# Editing a minibinder for a DUF4258 protein

A lone tryptophan sits near the start of the target, a DUF4258 domain-containing protein from Bacillota, at one end of a site built from loops, helices and strands. The binder is a 79-residue helical miniprotein. All structures here are modeled, so every effect on binding is a prediction rather than a measurement.

Target sequence: MWLENGTDTAGLNHIITEHADDFLNKGITQEQIPDYVMNALENGKIVGYQGRGTGRPIYEFTYNGEIHKVAITVGNNGFIVGANPK

Starting binder: EEFSKKHKAKAVAIFEGFAKRSGNPDLFALAEEVKKQNDAEEFLRAVAKFIKKAEKVSPSEPAVIKSFKRKMIRFLFKQ

Structure prediction before any mutation:
Amino acid sequence: MWLENGTDTAGLNHIITEHADDFLNKGITQEQIPDYVMNALENGKIVGYQGRGTGRPIYEFTYNGEIHKVAITVGNNGFIVGANPK
Amino acid sequence: EEFSKKHKAKAVAIFEGFAKRSGNPDLFALAEEVKKQNDAEEFLRAVAKFIKKAEKVSPSEPAVIKSFKRKMIRFLFKQ
């Protein structure tokens, strides 16, 4: 359902290609990634930054009753371009 | 300036269509909040709030909410 068309969801396909195992190690399946990221944006607070320069913001949030962290890159046009679990 | 007015307007049109179908005034108010955002992060936070509310107010129409969520995922992860 959430993983429909690779050409129309290139950012999601990139996240899955780079990090699906990382998410799975945190108990998050590929099918859950969009909801996980949207919950982080809705309910999360930025607690740090990952990487060079200003970095990728790290959101801390509650998911399924547990505290989670995920770094998320939002493009200037409002697209989600990258995410990795912490 | 870099935050696309066209991208925001398309999201708002989708949300207003959903809100009209539901008749829920809270969804109209949340669509207005999306319209006000001039920052990509704040735009996405407002979008997330709309989607969450839409899920809560449409429990009797699973196919409608599923189709709506599919549209929004395609829109948000289009990069």
């Amino acid at each position: 359902m959430w993983l429909e068309n690779g050409t129309d969801t290139a950012g999601l396909n990139h996240i899955i290609t780079e990090h699906a195992d990382d998410f799975l190690n945190k108990g998050i399946t590929q099918e859950q990634i969009p909801d996980y990221v949207m919950n982080a944006l809705e309910n999360g607070k930025i607690v740090g930054y990952q990487g060079r320069g200003t970095g990728r913001p790290i959101y801390e949030f509650t998911y399924n009753g547990e505290i989670h962290k995920v770094a998320i890159t939002v493009g200037n046009n409002g697209f989600i371009v990258g995410a990795n679990p912490k | 300036e870099e935050f696309s007015k066209k991208h925001k307007a398309k999201a708002v049109a989708i949300f207003e269509g959903f809100a009209k179908r539901s008749g829920n005034p809270d969804l109209f108010a949340l669509a207005e909040e999306v319209k006000k955002q001039n920052d990509a992060e704040e735009f996405l936070r407002a979008v997330a709030k709309f989607i969450k509310k839409a899920e809560k107010v449409s429990p009797s129409e699973p196919a409608v909410i599923k189709s709506f969520k599919r549209k929004m995922i395609r829109f948000l992860f289009k990069q």

Each candidate is made from the working design, the best so far, and compared with it. Edits always refer to the binder. The starting design has no reliably modeled position on the target.

## Candidate 1

What does leucine 44 to glutamate do to the predicted interaction? It loosens it, and the edit is dropped. A charge replaces a hydrophobic side chain in the third helix, but neither version docks reliably, so contacts cannot explain the result.

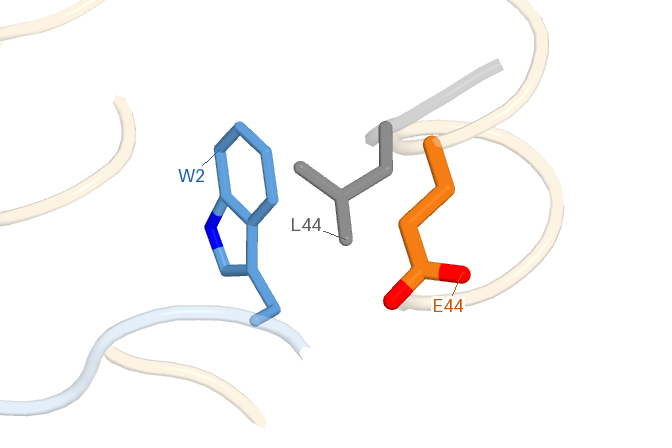
Leucine 44 to glutamate near target Trp2, with the old binder overlaid on the new pose, the old side chain gray, the new orange and the target blue. Only one of the repeated predictions is pictured each time, with dashes for its possible hydrogen bonds; the discussion ignores those that don't recur across predictions.

## Candidate 2

Up, down or flat: predicted binding after phenylalanine 77 to valine? Down, so phenylalanine stays. The fourth helix trades an aromatic ring for a small branched side chain, though with both poses uncertain no lost contact can be named.

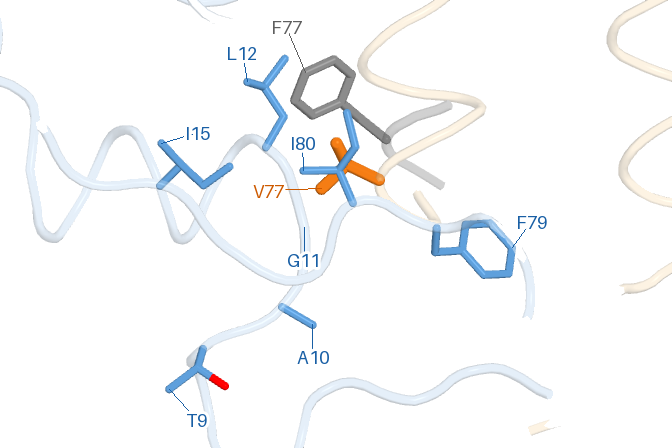
Phenylalanine 77 to valine beside target Leu12, Ile15 and Ile80.

## Candidate 3

True or false: isoleucine 51 to valine, arginine 70 to tyrosine and phenylalanine 77 to leucine together strengthen predicted binding. False; it weakens. These edits in the third and fourth helices leave the pose unresolved, and none is kept.

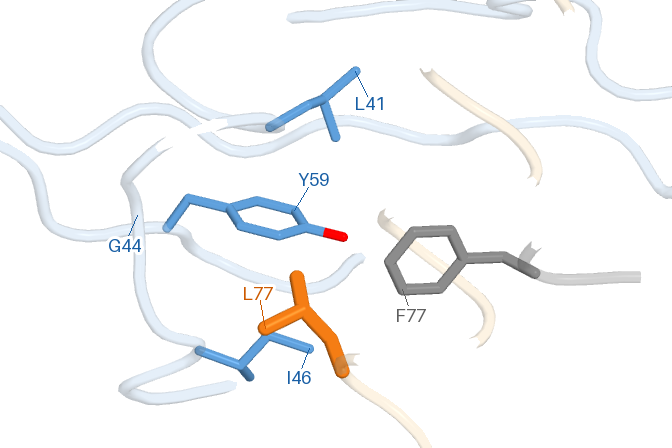
Phenylalanine 77 to leucine near target Leu41, Ile46 and Tyr59, with the old binder overlaid on the new pose.

## Candidate 4

Do glutamate 2 to proline, isoleucine 73 to tyrosine and phenylalanine 75 to glutamate make a weaker binder? No, a far stronger one is predicted, and it becomes the working design.

The binder now settles into a defined pose. Tyr73, in its fourth helix, lies against target Trp2, Pro34, Asp35 and Met38 and hydrogen-bonds to Asp35. Tyrosine suits such a mixed patch, offering a ring for nonpolar neighbors and a hydroxyl for an acid. Binder Pro2 only grazes target Asn76 and Asn77, and Glu75 brushes target Phe79. The tyrosine has the most visible role, but the gain belongs to the edits as a set.

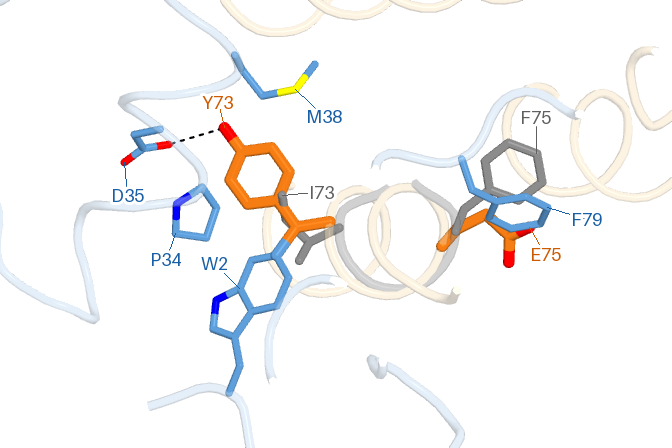
Isoleucine 73 to tyrosine and phenylalanine 75 to glutamate with target Trp2, Pro34, Asp35, Met38 and Phe79.

## Candidate 5

With phenylalanine 3 to leucine, histidine 7 to arginine and phenylalanine 43 to asparagine, is the binder expected to keep, gain or lose binding? It is likely to lose a great deal, and the edits are discarded.

Binder Phe3 rests on target Asn77 and Gly78, which leucine hardly reaches. Arg7, in the first helix, still meets target Phe79 but lacks histidine's hydrogen bond to the Gly78 backbone. Asn43 gives up a faint contact with that glycine, and binder Ser4 loses its backbone bond to target Asn77. Together, the edits appear to loosen the hold on this target loop.

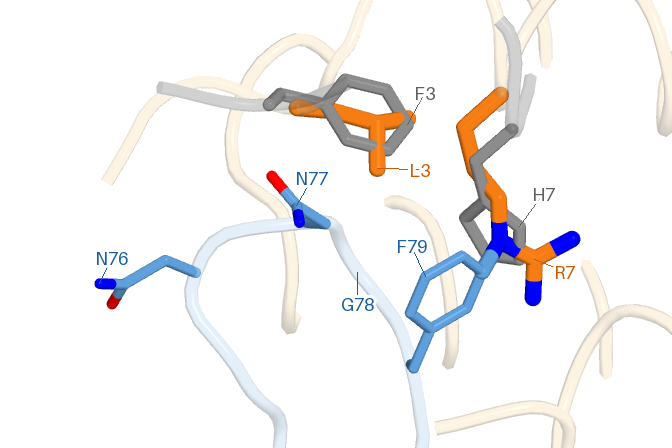
Histidine 7 to arginine and phenylalanine 3 to leucine beside target Asn76, Asn77, Gly78 and Phe79.

## Candidate 6

What do glutamate 1 to leucine, serine 4 to asparagine and arginine 45 to tyrosine do to the modeled interaction? They loosen it greatly and are set aside.

In the working design, Glu1 skims target Asn76 and Asn77, Ser4 pairs backbones with Asn77, and Arg45 hydrogen-bonds to the backbone of target Leu41. Tyrosine cannot reproduce arginine's flexible reach, but the candidate has no dependable pose, so the cause stays open.

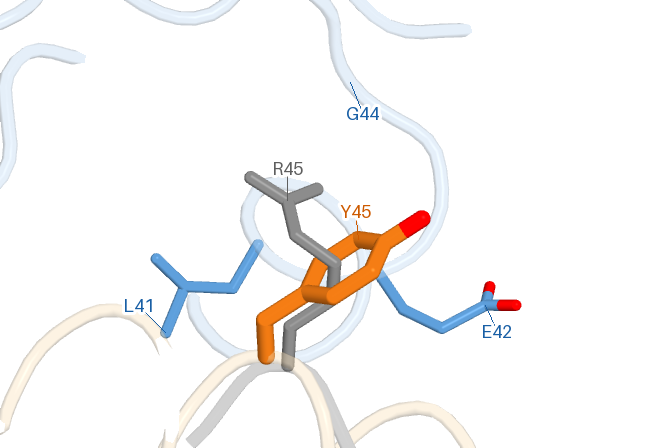
Arginine 45 to tyrosine near target Leu41, Glu42 and Gly44.

## Candidate 7

Up, down or flat: computed binding after glutamine 79 to methionine? Sharply down, so glutamine stays.

The binder's last residue keeps its backbone bond to target Gly11 and its contact with target Phe79, but loses a hydrogen bond to target Asn77. Methionine has similar length and no amide, which suggests that a polar tip is useful here.

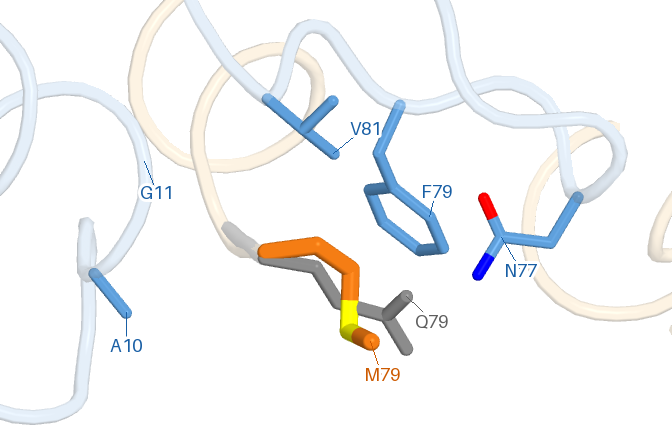
Glutamine 79 to methionine among target Gly11, Asn77 and Phe79.

## Candidate 8

True or false: glutamate 41 to aspartate, leucine 44 to glutamate and arginine 74 to tyrosine improve predicted binding. False; it becomes far weaker, and none is kept.

Beforehand, Glu41 hydrogen-bonds to target Tyr59, Leu44 nestles against target Val74 and Ile80, and Arg74 leans on target Thr9. Afterward, the binder cannot be placed reliably. Burying a charge against valine and isoleucine is a plausible cost, although the other edits may contribute.

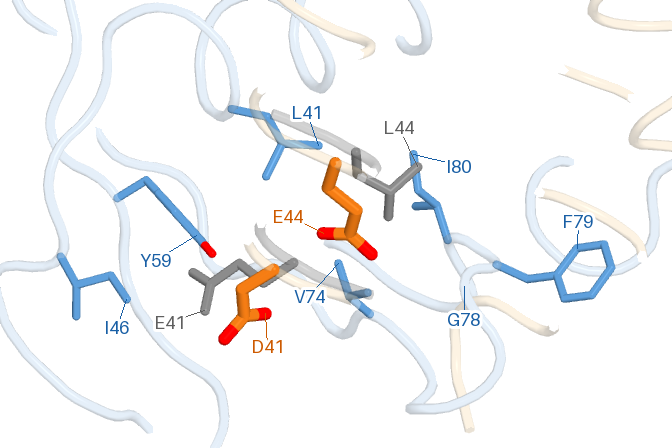
Leucine 44 to glutamate and glutamate 41 to aspartate, overlaid on the earlier pose near target Tyr59, Val74 and Ile80.

## Candidate 9

Does glutamate 1 to glutamine make a weaker binder? No, the prediction is about equal, and the working design stands. Either side chain only brushes target Asn76 and Asn77, so the charge at this end of the binder seems to matter little.

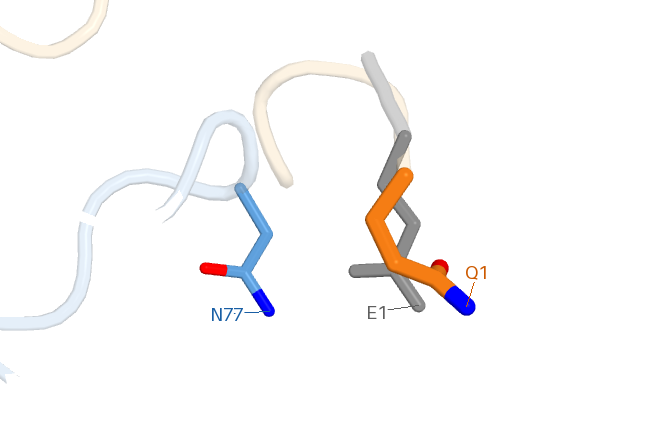
Glutamate 1 to glutamine beside target Asn77.

## Candidate 10

Is binding expected to be kept, gained or lost with glutamate 55 to glutamine, glutamate 75 to methionine and glutamine 79 to threonine? Lost, by a wide margin, so the edits are dropped.

Gln55 removes a like charge near target Asp35, which should help, and Met75 touches target Phe79 as faintly as glutamate does. The shorter Thr79, however, loses the bonds to target Gly11 and Asn77. Binder Ser4 and Lys52 also lose their bonds to target Asn77 and Asn39, respectively. These losses may outweigh any relief of repulsion.

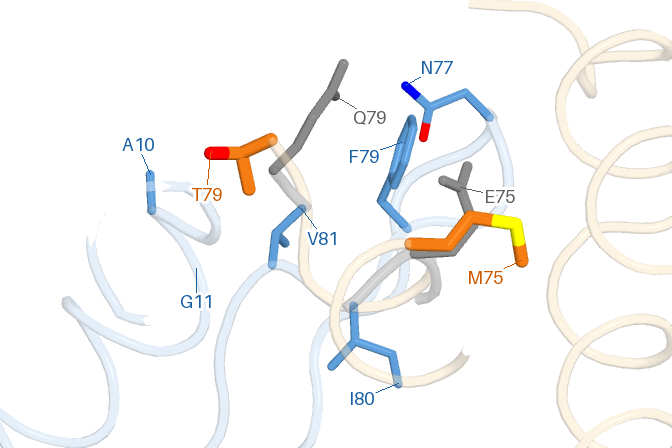
Glutamine 79 to threonine and glutamate 75 to methionine near target Gly11, Asn77 and Phe79.

## Candidate 11

What do lysine 52 to arginine, phenylalanine 77 to tyrosine and lysine 78 to arginine do to the predicted interaction? They loosen it greatly and are not carried forward.

Arg52 keeps the bond to target Asn39 and adds a salt bridge to target Glu42. Binder Phe77 occupies a nonpolar pocket of target Leu12, Ile15, Pro34, Val37 and Ile80; tyrosine there bonds to the Pro34 backbone but loses Val37. Arg78 lacks lysine's backbone bond to target Ala10. The new polar contacts may not repay a disturbed pocket and tail.

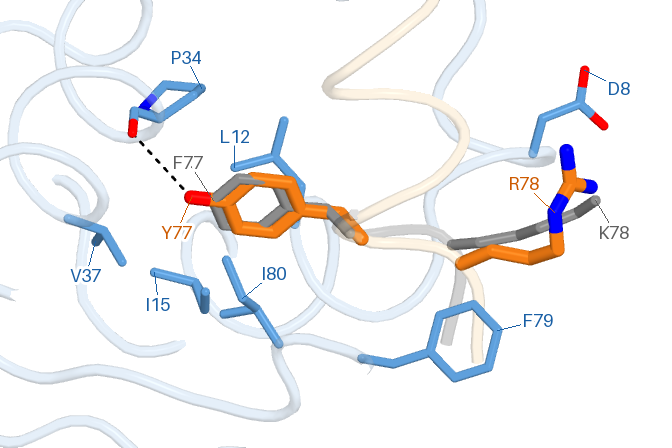
Phenylalanine 77 to tyrosine and lysine 78 to arginine near target Leu12, Ile15, Pro34, Val37 and Phe79.

## Candidate 12

Up, down or flat: modeled binding after lysine 78 to glutamate? Far down, so lysine stays.

This tail residue leaves target Phe79 and switches its backbone bond from target Ala10 to Gly11, while binder Phe77 loses its own bond to Gly11. The backbone pairing seems to slip. Arginine at 78 also lacks the Ala10 bond, so charge may be only part of the explanation.

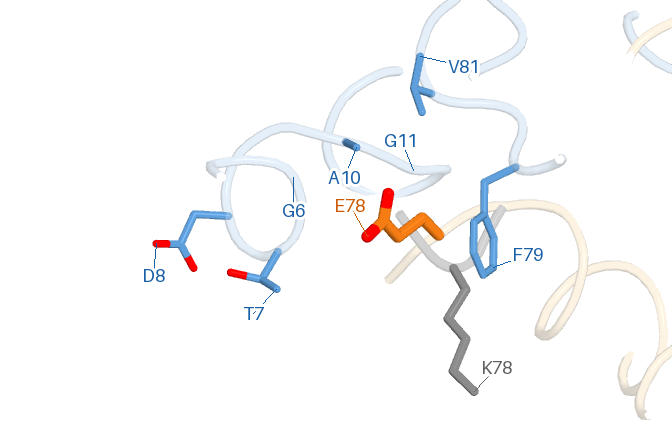
Lysine 78 to glutamate near target Asp8, Ala10, Gly11 and Phe79.

## Candidate 13

True or false: arginine 74 to lysine, phenylalanine 77 to valine and lysine 78 to valine strengthen predicted binding. False; it falls steeply, and all are discarded.

The original residues engage target Thr9, the nonpolar pocket and target Ala10, respectively, whereas the candidate has no trustworthy pose. Valine is probably too small for the pocket, though these edits cannot be separated.

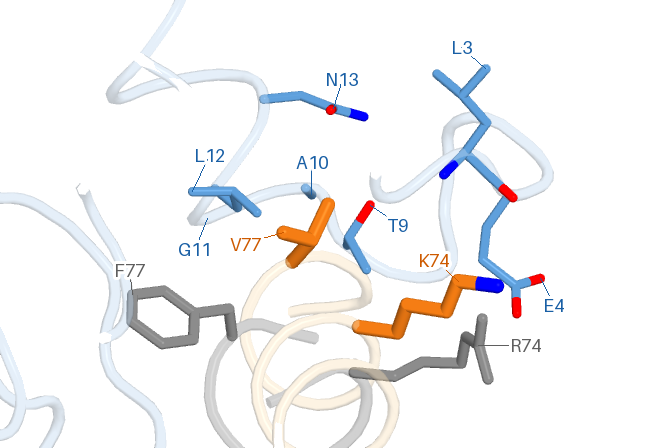
Phenylalanine 77 to valine and arginine 74 to lysine, overlaid on the earlier pose near target Thr9, Gly11 and Leu12.

## Candidate 14

Does phenylalanine 77 to leucine make a weaker binder? Yes, a much weaker one is predicted, so phenylalanine stays.

This edit alone costs the binder its defined pose. Leucine is hydrophobic too, so the pocket between target Leu12, Ile15, Pro34, Val37 and Ile80 appears to select for shape. That fits the other substitutions, since valine is smaller still and tyrosine adds a hydroxyl.

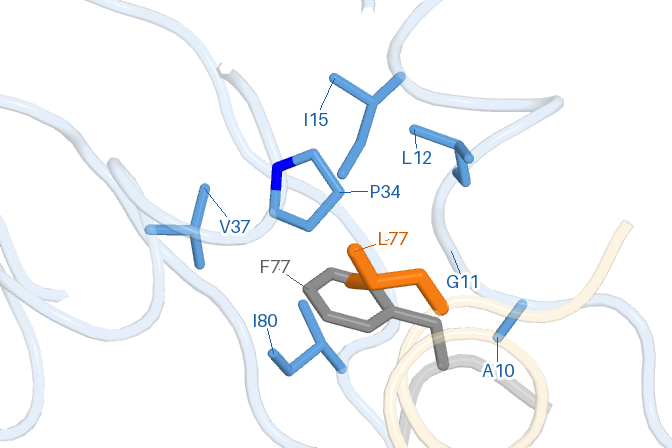
Phenylalanine 77 to leucine among target Leu12, Ile15, Pro34, Val37 and Ile80.

## Candidate 15

Should arginine 70 to valine, leucine 76 to phenylalanine and glutamine 79 to leucine keep, gain or lose binding? A large loss is expected, and none is retained.

Val70 gives up light contact with target Met1 and Trp2. Phe76 preserves leucine's contact with target Met38 and its backbone bond to target Ile80. Leu79 moves to target Leu12, abandoning Gly11, Asn77 and Phe79, and binder Phe77 also loses its Gly11 bond. A displaced tail may be responsible, despite some new packing by the third helix.

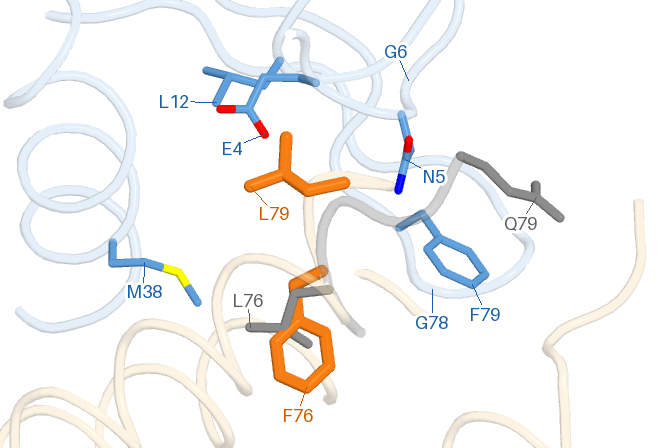
Glutamine 79 to leucine and leucine 76 to phenylalanine near target Leu12, Met38 and Phe79, with the old binder overlaid on the new pose.

## Candidate 16

What do glutamate 1 to alanine, glutamate 41 to glycine and arginine 70 to asparagine do to the computed interaction? They loosen it and are dropped.

Ala1 and Asn70 keep the faint contacts of the residues they replace. Gly41 loses the hydrogen bond to target Tyr59, and glycine also tends to destabilize helices. That makes it the likeliest cause, though it is not tested alone.

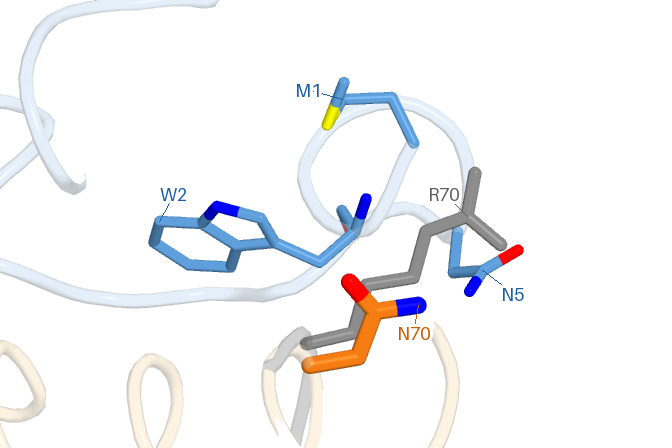
Arginine 70 to asparagine near target Met1, Trp2 and Asn5.

## Candidate 17

Up, down or flat: predicted binding after leucine 44 to valine? Up, and this becomes the working design.

Valine keeps leucine's contacts with target Val74 and Ile80. Nearby, binder Arg45 now lies against target Leu41 and Tyr59, and Lys49 against target Glu42, although Ala48 loses target Met38. A smaller side chain may let the third helix settle closer while staying nonpolar, unlike glutamate.

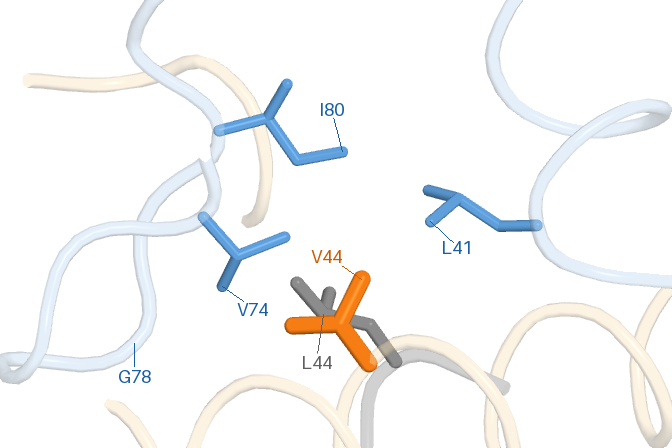
Leucine 44 to valine among target Leu41, Val74, Gly78 and Ile80.

## The final design

The best design is candidate 17, which combines valine at 44 with the three edits of candidate 4. It has a confidently modeled interface and is predicted to bind far better than the start.

Final binder: EPFSKKHKAKAVAIFEGFAKRSGNPDLFALAEEVKKQNDAEEFVRAVAKFIKKAEKVSPSEPAVIKSFKRKMYRELFKQ

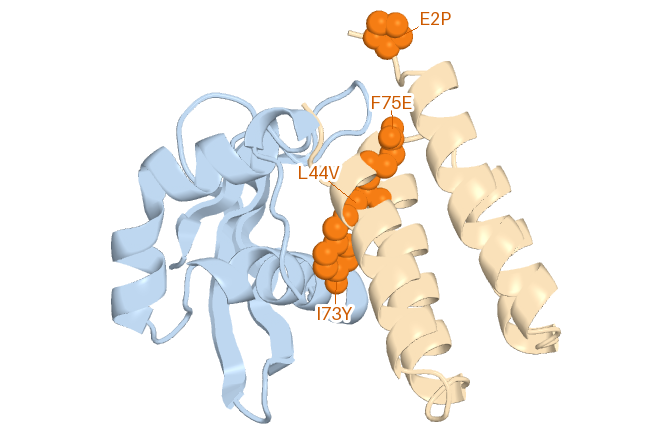
The final complex, with the target pale blue, the binder pale orange and side chains that differ from the start as orange spheres.

## What this target wants

The predictions favor a fourth helix with phenylalanine at 77 in the nonpolar pocket, Leu76 against target Met38, and Tyr73 reaching target Pro34, Asp35 and Met38. In the final model, binder Lys69, Arg70 and Arg74 add salt bridges to target Asp35, Glu4 and Asp8, respectively.

They also favor Lys78 and Gln79 in the tail, pairing backbones with target Ala10 and Gly11. Glutamine's bond to target Asn77 is absent from the final model, so it may not fully explain that preference.

On the third helix, the models prefer a compact hydrophobic residue at 44, with Glu41 bonding to target Tyr59 and the long, basic Arg45, Lys49 and Lys52 along the target stretch from Asn39 to Gly44. Binder Phe3, Ser4 and His7 hold the target loop from Asn76 to Phe79, while position 1 tolerates glutamine.

The predictions argue against a charge at 44, a smaller side chain at 77, an acid at 78 and a hydrophobic residue at 79. Even conservative edits near the tail call for caution, since its backbone bonds are easily lost in the models.